Student: The target is a DMP19 family protein from Luteimonas sp. MC1828: MQDQSQSKDVVAPAYERLALIGGDPLDLDEPFRTVVLADTALGLIGNGGFEYFFESDFPGRPDYSDFAAAFENLGLAYLADGLRELVALFPFQAPHQERERRLIFLASPSSDFGSAASRLNERVWQDSSIDERLQAYGAAA

The starting nanobody, numbered sequentially rather than by an antibody scheme, is: QVQLVESGGGLVQAEGSLRLSCLVSGDVSSNKMMGWYRQAPGKQREFVARIVGNGKTYYADSVRGRFTISKDNSKKTLYLQMGSLQPEDTAVYYCRLYGYGSYWGQGTQVTVSS

Structure prediction before any mutation:
Amino acid sequence: MQDQSQSKDVVAPAYERLALIGGDPLDLDEPFRTVVLADTALGLIGNGGFEYFFESDFPGRPDYSDFAAAFENLGLAYLADGLRELVALFPFQAPHQERERRLIFLASPSSDFGSAASRLNERVWQDSSIDERLQAYGAAA
Amino acid sequence: QVQLVESGGGLVQAEGSLRLSCLVSGDVSSNKMMGWYRQAPGKQREFVARIVGNGKTYYADSVRGRFTISKDNSKKTLYLQMGSLQPEDTAVYYCRLYGYGSYWGQGTQVTVSS
């Protein structure tokens, strides 16, 4: 069934909602929470890979499991699983809260991390379904 | 505020070529991931091509070898060079900027006559 494309965009309204509630994505209800978390992560990954995503900090300091859950909500199980694998390769606890330690590790990562990140980057970069999944999730939920 | 404006569409004969442009206005990093999508009448919008921050490019199978995505960061412009055009390439073509409130352009019509 055809709809007007601008009235069906789910991303801009989700960020508008985020601003209205004070900027913490973990305070968002679904579908806005998933849309914001996934769109933010996918944009960073597209700009510089998972390496760039991990260099970033986010309002509310969501755990990486919050991003993994957002990917699973979109049906992107491989991305959620890959994110969990990469997180497990940090040699310290709670990497989402440890910016300085993350940046030191990312400057010279283990070979396992580098290989896994490279493979996951390539797969997500080639994934033609991402926009469709994001828009469908925001529209249906 | 970011805006995307597509241009360069039009009517072309089969086997012809067109170059689409997408001008990005606003305060945007030059290394942002961008893409082209298209929507033919009665069909869902479909992926055409993507260029990521490190310059790597990816294409739908239906256009691989015929279309080339590129960008000029100094002009803040994304391009789609379309060659060997066929009637099934007829669609409205949309530019996409990813991340932090992802943006779409309003589209430019491409019509390929046999």

Where does it sit?

Tutor: Against the target's helical stretches Asp39 to Asn47 and Glu122 to Asp131, a mix of acidic and nonpolar surface. All structures and binding effects here are computed and may be mistaken. Replacements are in the binder, and each variant is compared with the parent, the best design so far.

Student: Lys32 in CDR1 grazes target Asn47, and Arg50 in CDR2 hydrogen-bonds to the target backbone at Trp125 and Asp127. With lysine 32 to tyrosine and arginine 50 to phenylalanine, is binding tighter or looser?

Tutor: Predicted looser, with no reliable pose. Phenylalanine cannot make arginine's hydrogen bonds, but either replacement could be responsible.

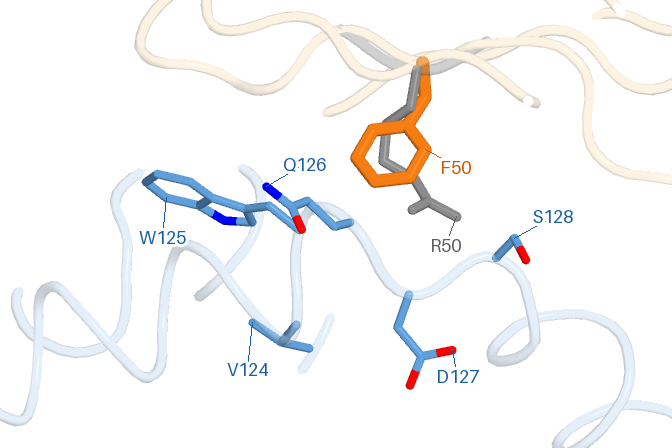
Arginine 50 to phenylalanine, overlaid on the parent's pose near target Val124 to Ser128, with the old side chain gray, the new orange and the target blue. Here and below, any dashes link polar atoms that lie close in one sampled model; some don't hold up in repeat predictions, and the text doesn't count them.

Student: Tyr58 in CDR2 hydrogen-bonds to target Glu122 and lies against Trp125 and Gln126. Tyr100 in CDR3 touches target Thr40, and its backbone bonds to Asp39. True or false: tyrosine 58 to serine with tyrosine 100 to phenylalanine favors binding.

Tutor: True, by a large predicted margin, making this the parent. The pose shifts: Ser58 hydrogen-bonds to the target backbone at Gln126 and Ser128, while Phe100 nestles against target Thr40, Leu44 and Phe58. Binder Arg96 loses its salt bridge to Asp131. A smaller residue and a less polar ring may allow closer seating, though neither earns separate credit.

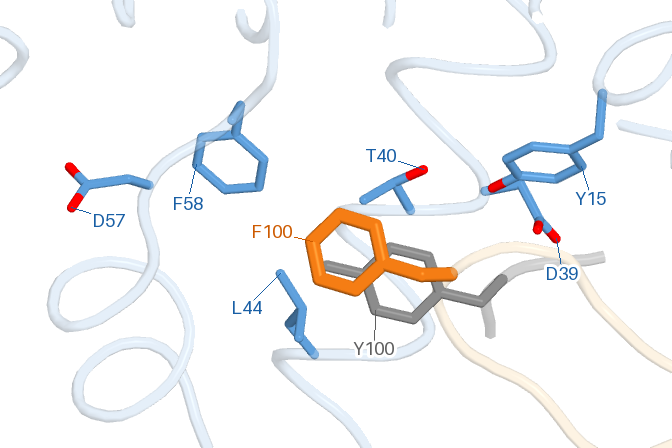
Tyrosine 100 to phenylalanine, with target Thr40, Leu44 and Phe58.

Student: Lys32 still only brushes target Asn47. Does lysine 32 to tyrosine alone improve or spoil binding?

Tutor: It is predicted to spoil it badly, leaving no dependable pose. So faint a contact doesn't explain that.

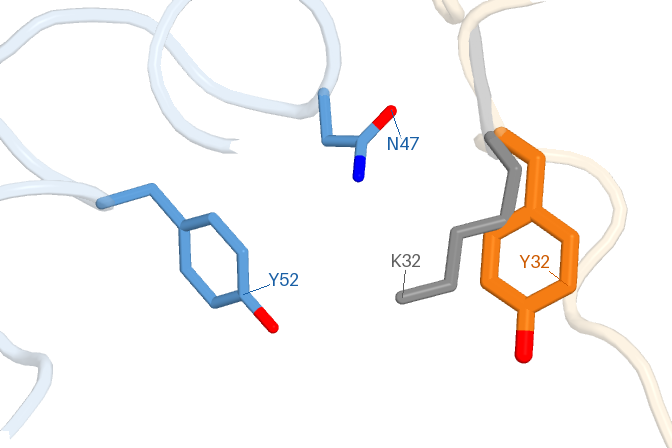
Lysine 32 to tyrosine, overlaid on the parent's pose near target Asn47 and Tyr52.

Student: Gly53 in CDR2 makes a backbone hydrogen bond with target Gly46. What is the expected effect of glycine 53 to aspartate?

Tutor: Essentially none, so the parent stays. The bond survives, presumably because it needs no side chain, and aspartate adds contact with target Asn47.

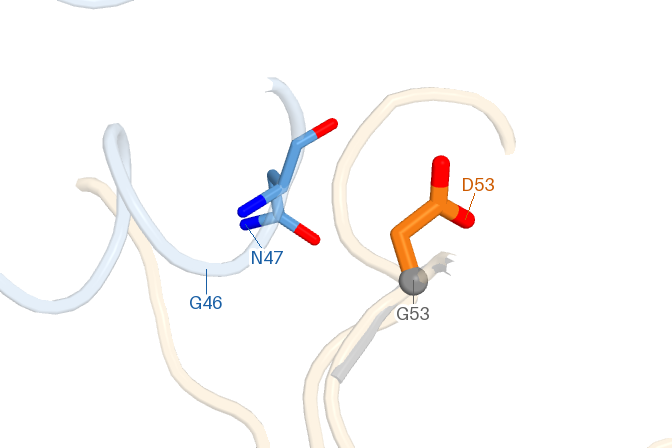
Glycine 53 to aspartate, with target Gly46 and Asn47.

Student: Phe100 rests on target Thr40, Leu44 and Phe58. Is phenylalanine 100 to isoleucine tighter or looser?

Tutor: Neither; predicted affinity is about level, and phenylalanine stays. Isoleucine only skims Thr40, suggesting that the ring's wider contacts are dispensable here.

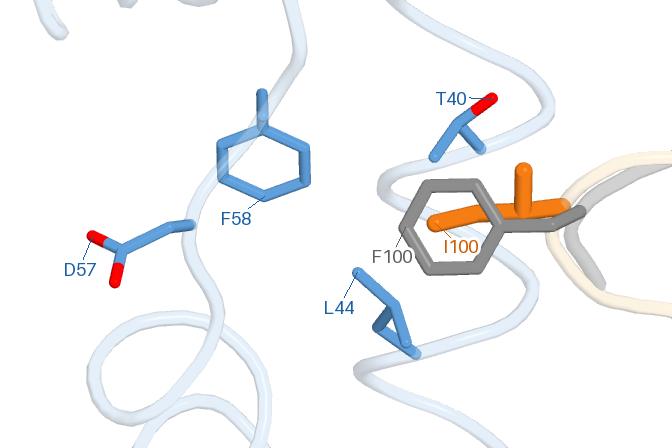
Phenylalanine 100 to isoleucine, with target Thr40, Leu44 and Phe58.

Student: Met33 in CDR1 covers target Leu42 and Gly46, with a backbone bond to Asn47. Asn54 in CDR2 grazes target Trp125. True or false: methionine 33 to serine with asparagine 54 to histidine favors binding.

Tutor: False; predicted binding is much weaker, and the pose uncertain. Serine probably leaves that nonpolar surface uncovered, although histidine may share the blame.

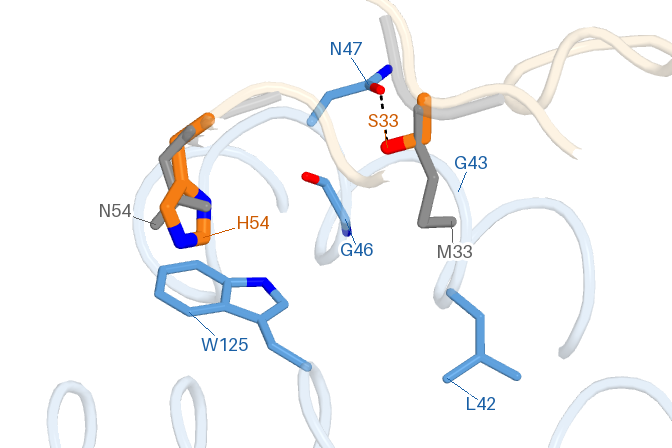
Methionine 33 to serine and asparagine 54 to histidine, with target Leu42, Gly46, Asn47 and Trp125.

Student: Ser58 bonds to the target backbone at Gln126 and Ser128. Does serine 58 to asparagine improve or spoil binding?

Tutor: The prediction is much worse, with no trustworthy placement. Asparagine can also hydrogen-bond, but may be too long for this close approach.

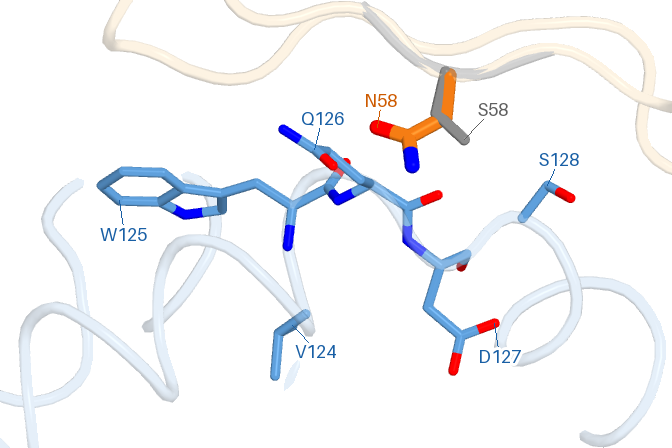
Serine 58 to asparagine, overlaid on the parent's pose near target Gln126 and Ser128.

Student: Lys32 skims target Asn47, and Phe100 meets target Thr40, Leu44 and Phe58. What should I expect from lysine 32 to tyrosine with phenylalanine 100 to leucine?

Tutor: Greatly diminished binding is expected, without a clear pose. Tyr32 does that alone, so this says little about leucine.

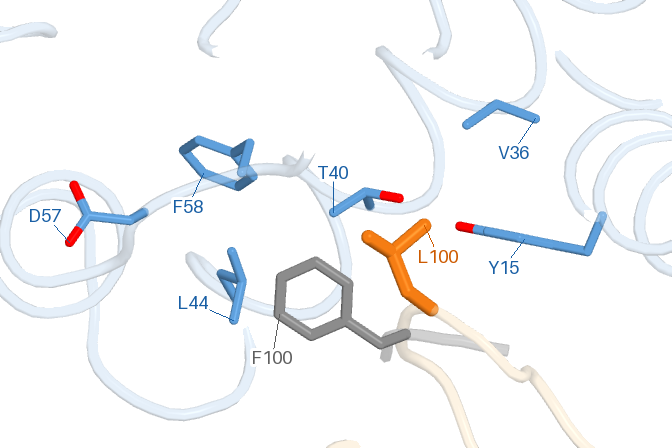
Phenylalanine 100 to leucine, overlaid on the parent's pose near target Thr40, Leu44 and Phe58.

Student: Arg50 now bonds to the target backbone at Val124, Trp125 and Asp127, and forms a salt bridge with Asp131. Is arginine 50 to lysine tighter or looser?

Tutor: Looser, as modelled. Lysine keeps only the Asp127 bond, and binder Met33 and Tyr98 lose contact with target Leu42. Charge alone seems insufficient: arginine's branched tip can reach several acceptors at once.

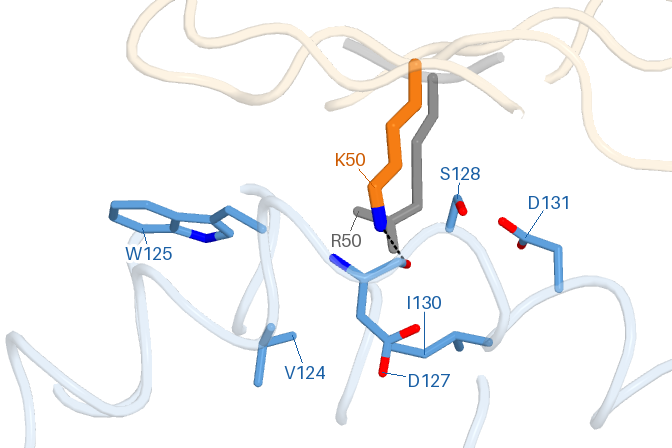
Arginine 50 to lysine, with target Val124, Trp125, Asp127 and Asp131.

Student: Tyr98 in CDR3 leans on target Leu42 and Asp131, hydrogen-bonding to the latter. True or false: tyrosine 98 to serine favors binding.

Tutor: False; it is predicted to disfavor it strongly, and no convincing pose emerges. Serine keeps a hydroxyl but probably lacks the reach and packing surface.

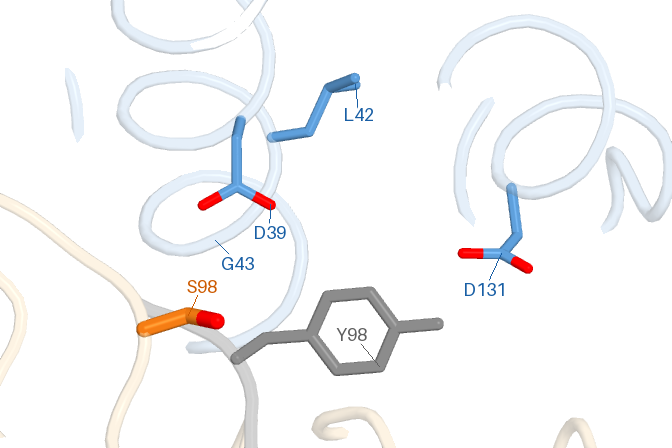
Tyrosine 98 to serine, with target Leu42 and Asp131.

Student: Val52 in CDR2 sits against target Gly46 and Trp125. Does valine 52 to leucine improve or spoil binding?

Tutor: It spoils predicted binding severely, with the pose unresolved. Both are nonpolar, so leucine's size or shape probably misfits a snug space.

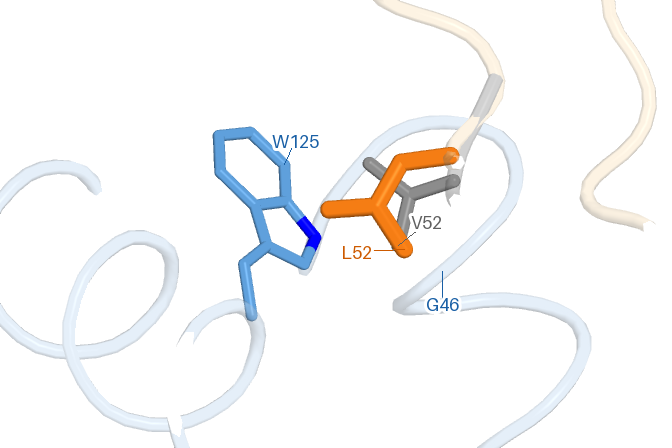
Valine 52 to leucine, with target Gly46 and Trp125.

Student: Tyr59 in CDR2 hardly reaches target Ser128. What is the expected effect of tyrosine 59 to isoleucine?

Tutor: It is expected to enhance binding, and this becomes the parent. Isoleucine is just as peripheral. Binder Lys56 gains contact with target Trp125, while Gly53 loses its backbone bond. The effect may be indirect; the contacts don't settle it.

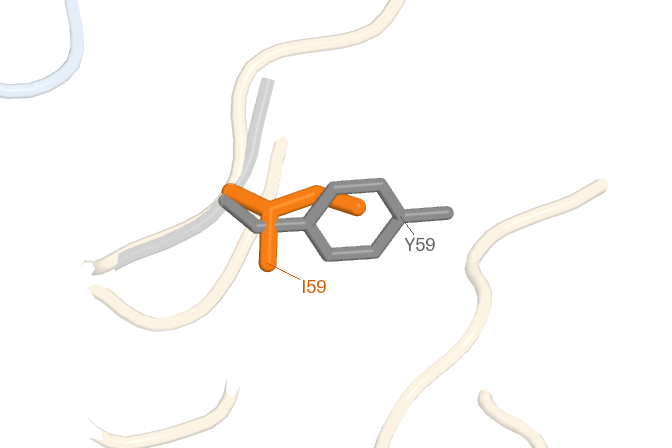
Tyrosine 59 to isoleucine, with no target residue close enough to draw.

Student: In this parent, Tyr98 touches target Leu42 and bonds to Asp131, while Phe100 touches Thr40. Is tyrosine 98 to leucine with phenylalanine 100 to leucine tighter or looser?

Tutor: Predicted far looser, with no credible pose. Leucine cannot supply the Asp131 hydrogen bond, a plausible cause, but neither replacement is isolated.

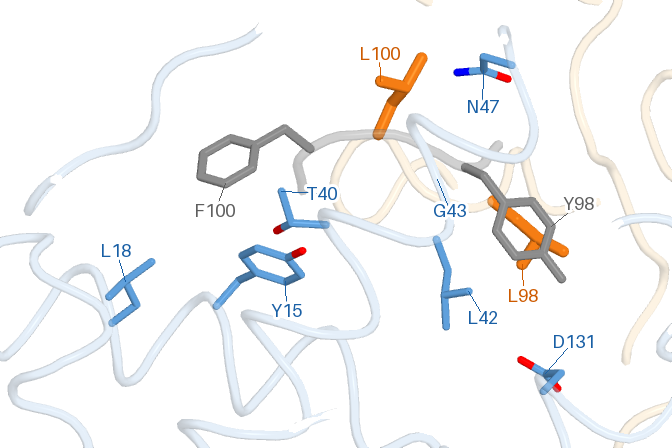
Tyrosine 98 and phenylalanine 100 to leucine, with target Thr40, Leu42 and Asp131.

Student: Ser58 retains its bonds to target Gln126 and Ser128, and Phe100 its Thr40 contact. True or false: serine 58 to tyrosine with phenylalanine 100 to isoleucine favors binding.

Tutor: False; computed binding falls sharply, and the pose is doubtful. Isoleucine is tolerated in the previous parent, so suspicion falls on tyrosine, which fits the starting pose but may crowd the shifted one.

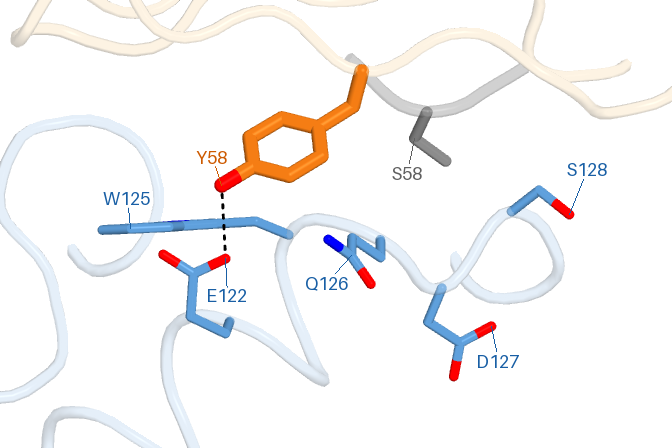
Serine 58 to tyrosine, with target Glu122 and Trp125 to Ser128.

Student: Gly101 in CDR3 lightly touches target Tyr15 and Asp39. Does glycine 101 to threonine improve or spoil binding?

Tutor: It improves predicted binding and is kept. Threonine packs against Tyr15, probably supplying surface that glycine lacks. Binder Arg45 gains a backbone bond to target Lys8 and a salt bridge with Asp9, though binder Tyr37 loses its Asp131 bond.

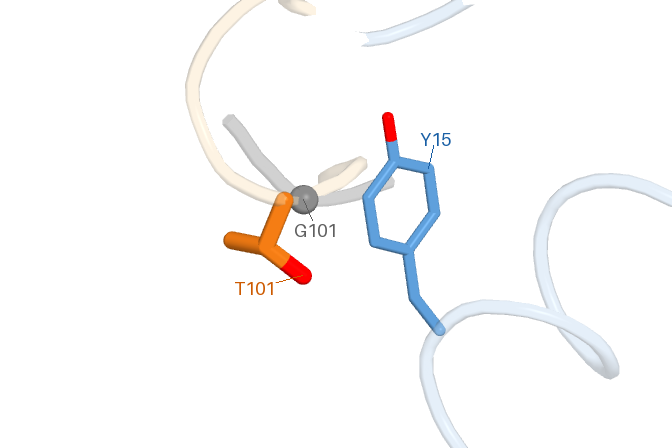
Glycine 101 to threonine, with target Tyr15.

Student: Which design is best overall?

Tutor: The one carrying Ser58, Ile59, Phe100 and Thr101, predicted to bind far better than the start, with a confidently modelled interface: QVQLVESGGGLVQAEGSLRLSCLVSGDVSSNKMMGWYRQAPGKQREFVARIVGNGKTSIADSVRGRFTISKDNSKKTLYLQMGSLQPEDTAVYYCRLYGFTSYWGQGTQVTVSS

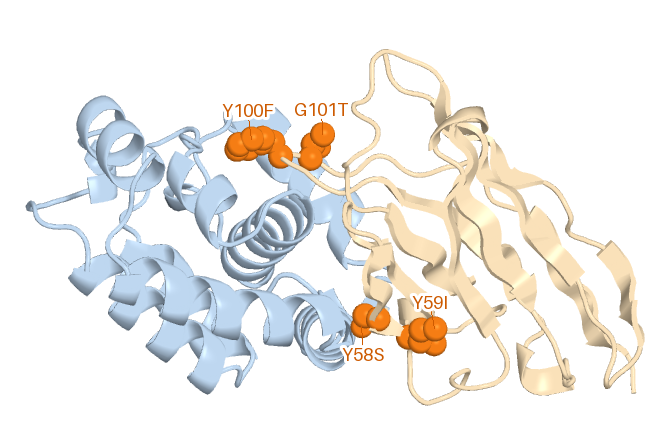
The final complex, target pale blue and binder pale orange, with changed side chains as orange spheres.

Student: What does this target want from a binder?

Tutor: The predictions favor arginine at 50 and little serine at 58 for the target's backbone from Val124 to Ser128, compact valine at 52 against Trp125, and tyrosine at 98 bonding to Asp131. Nonpolar Met33 probably helps too. Position 100 accepts phenylalanine or isoleucine, while threonine at 101 and isoleucine at 59 add gains. They argue against tyrosine at 32, lysine at 50, a shortened side chain at 98, and extra bulk at 52 or 58.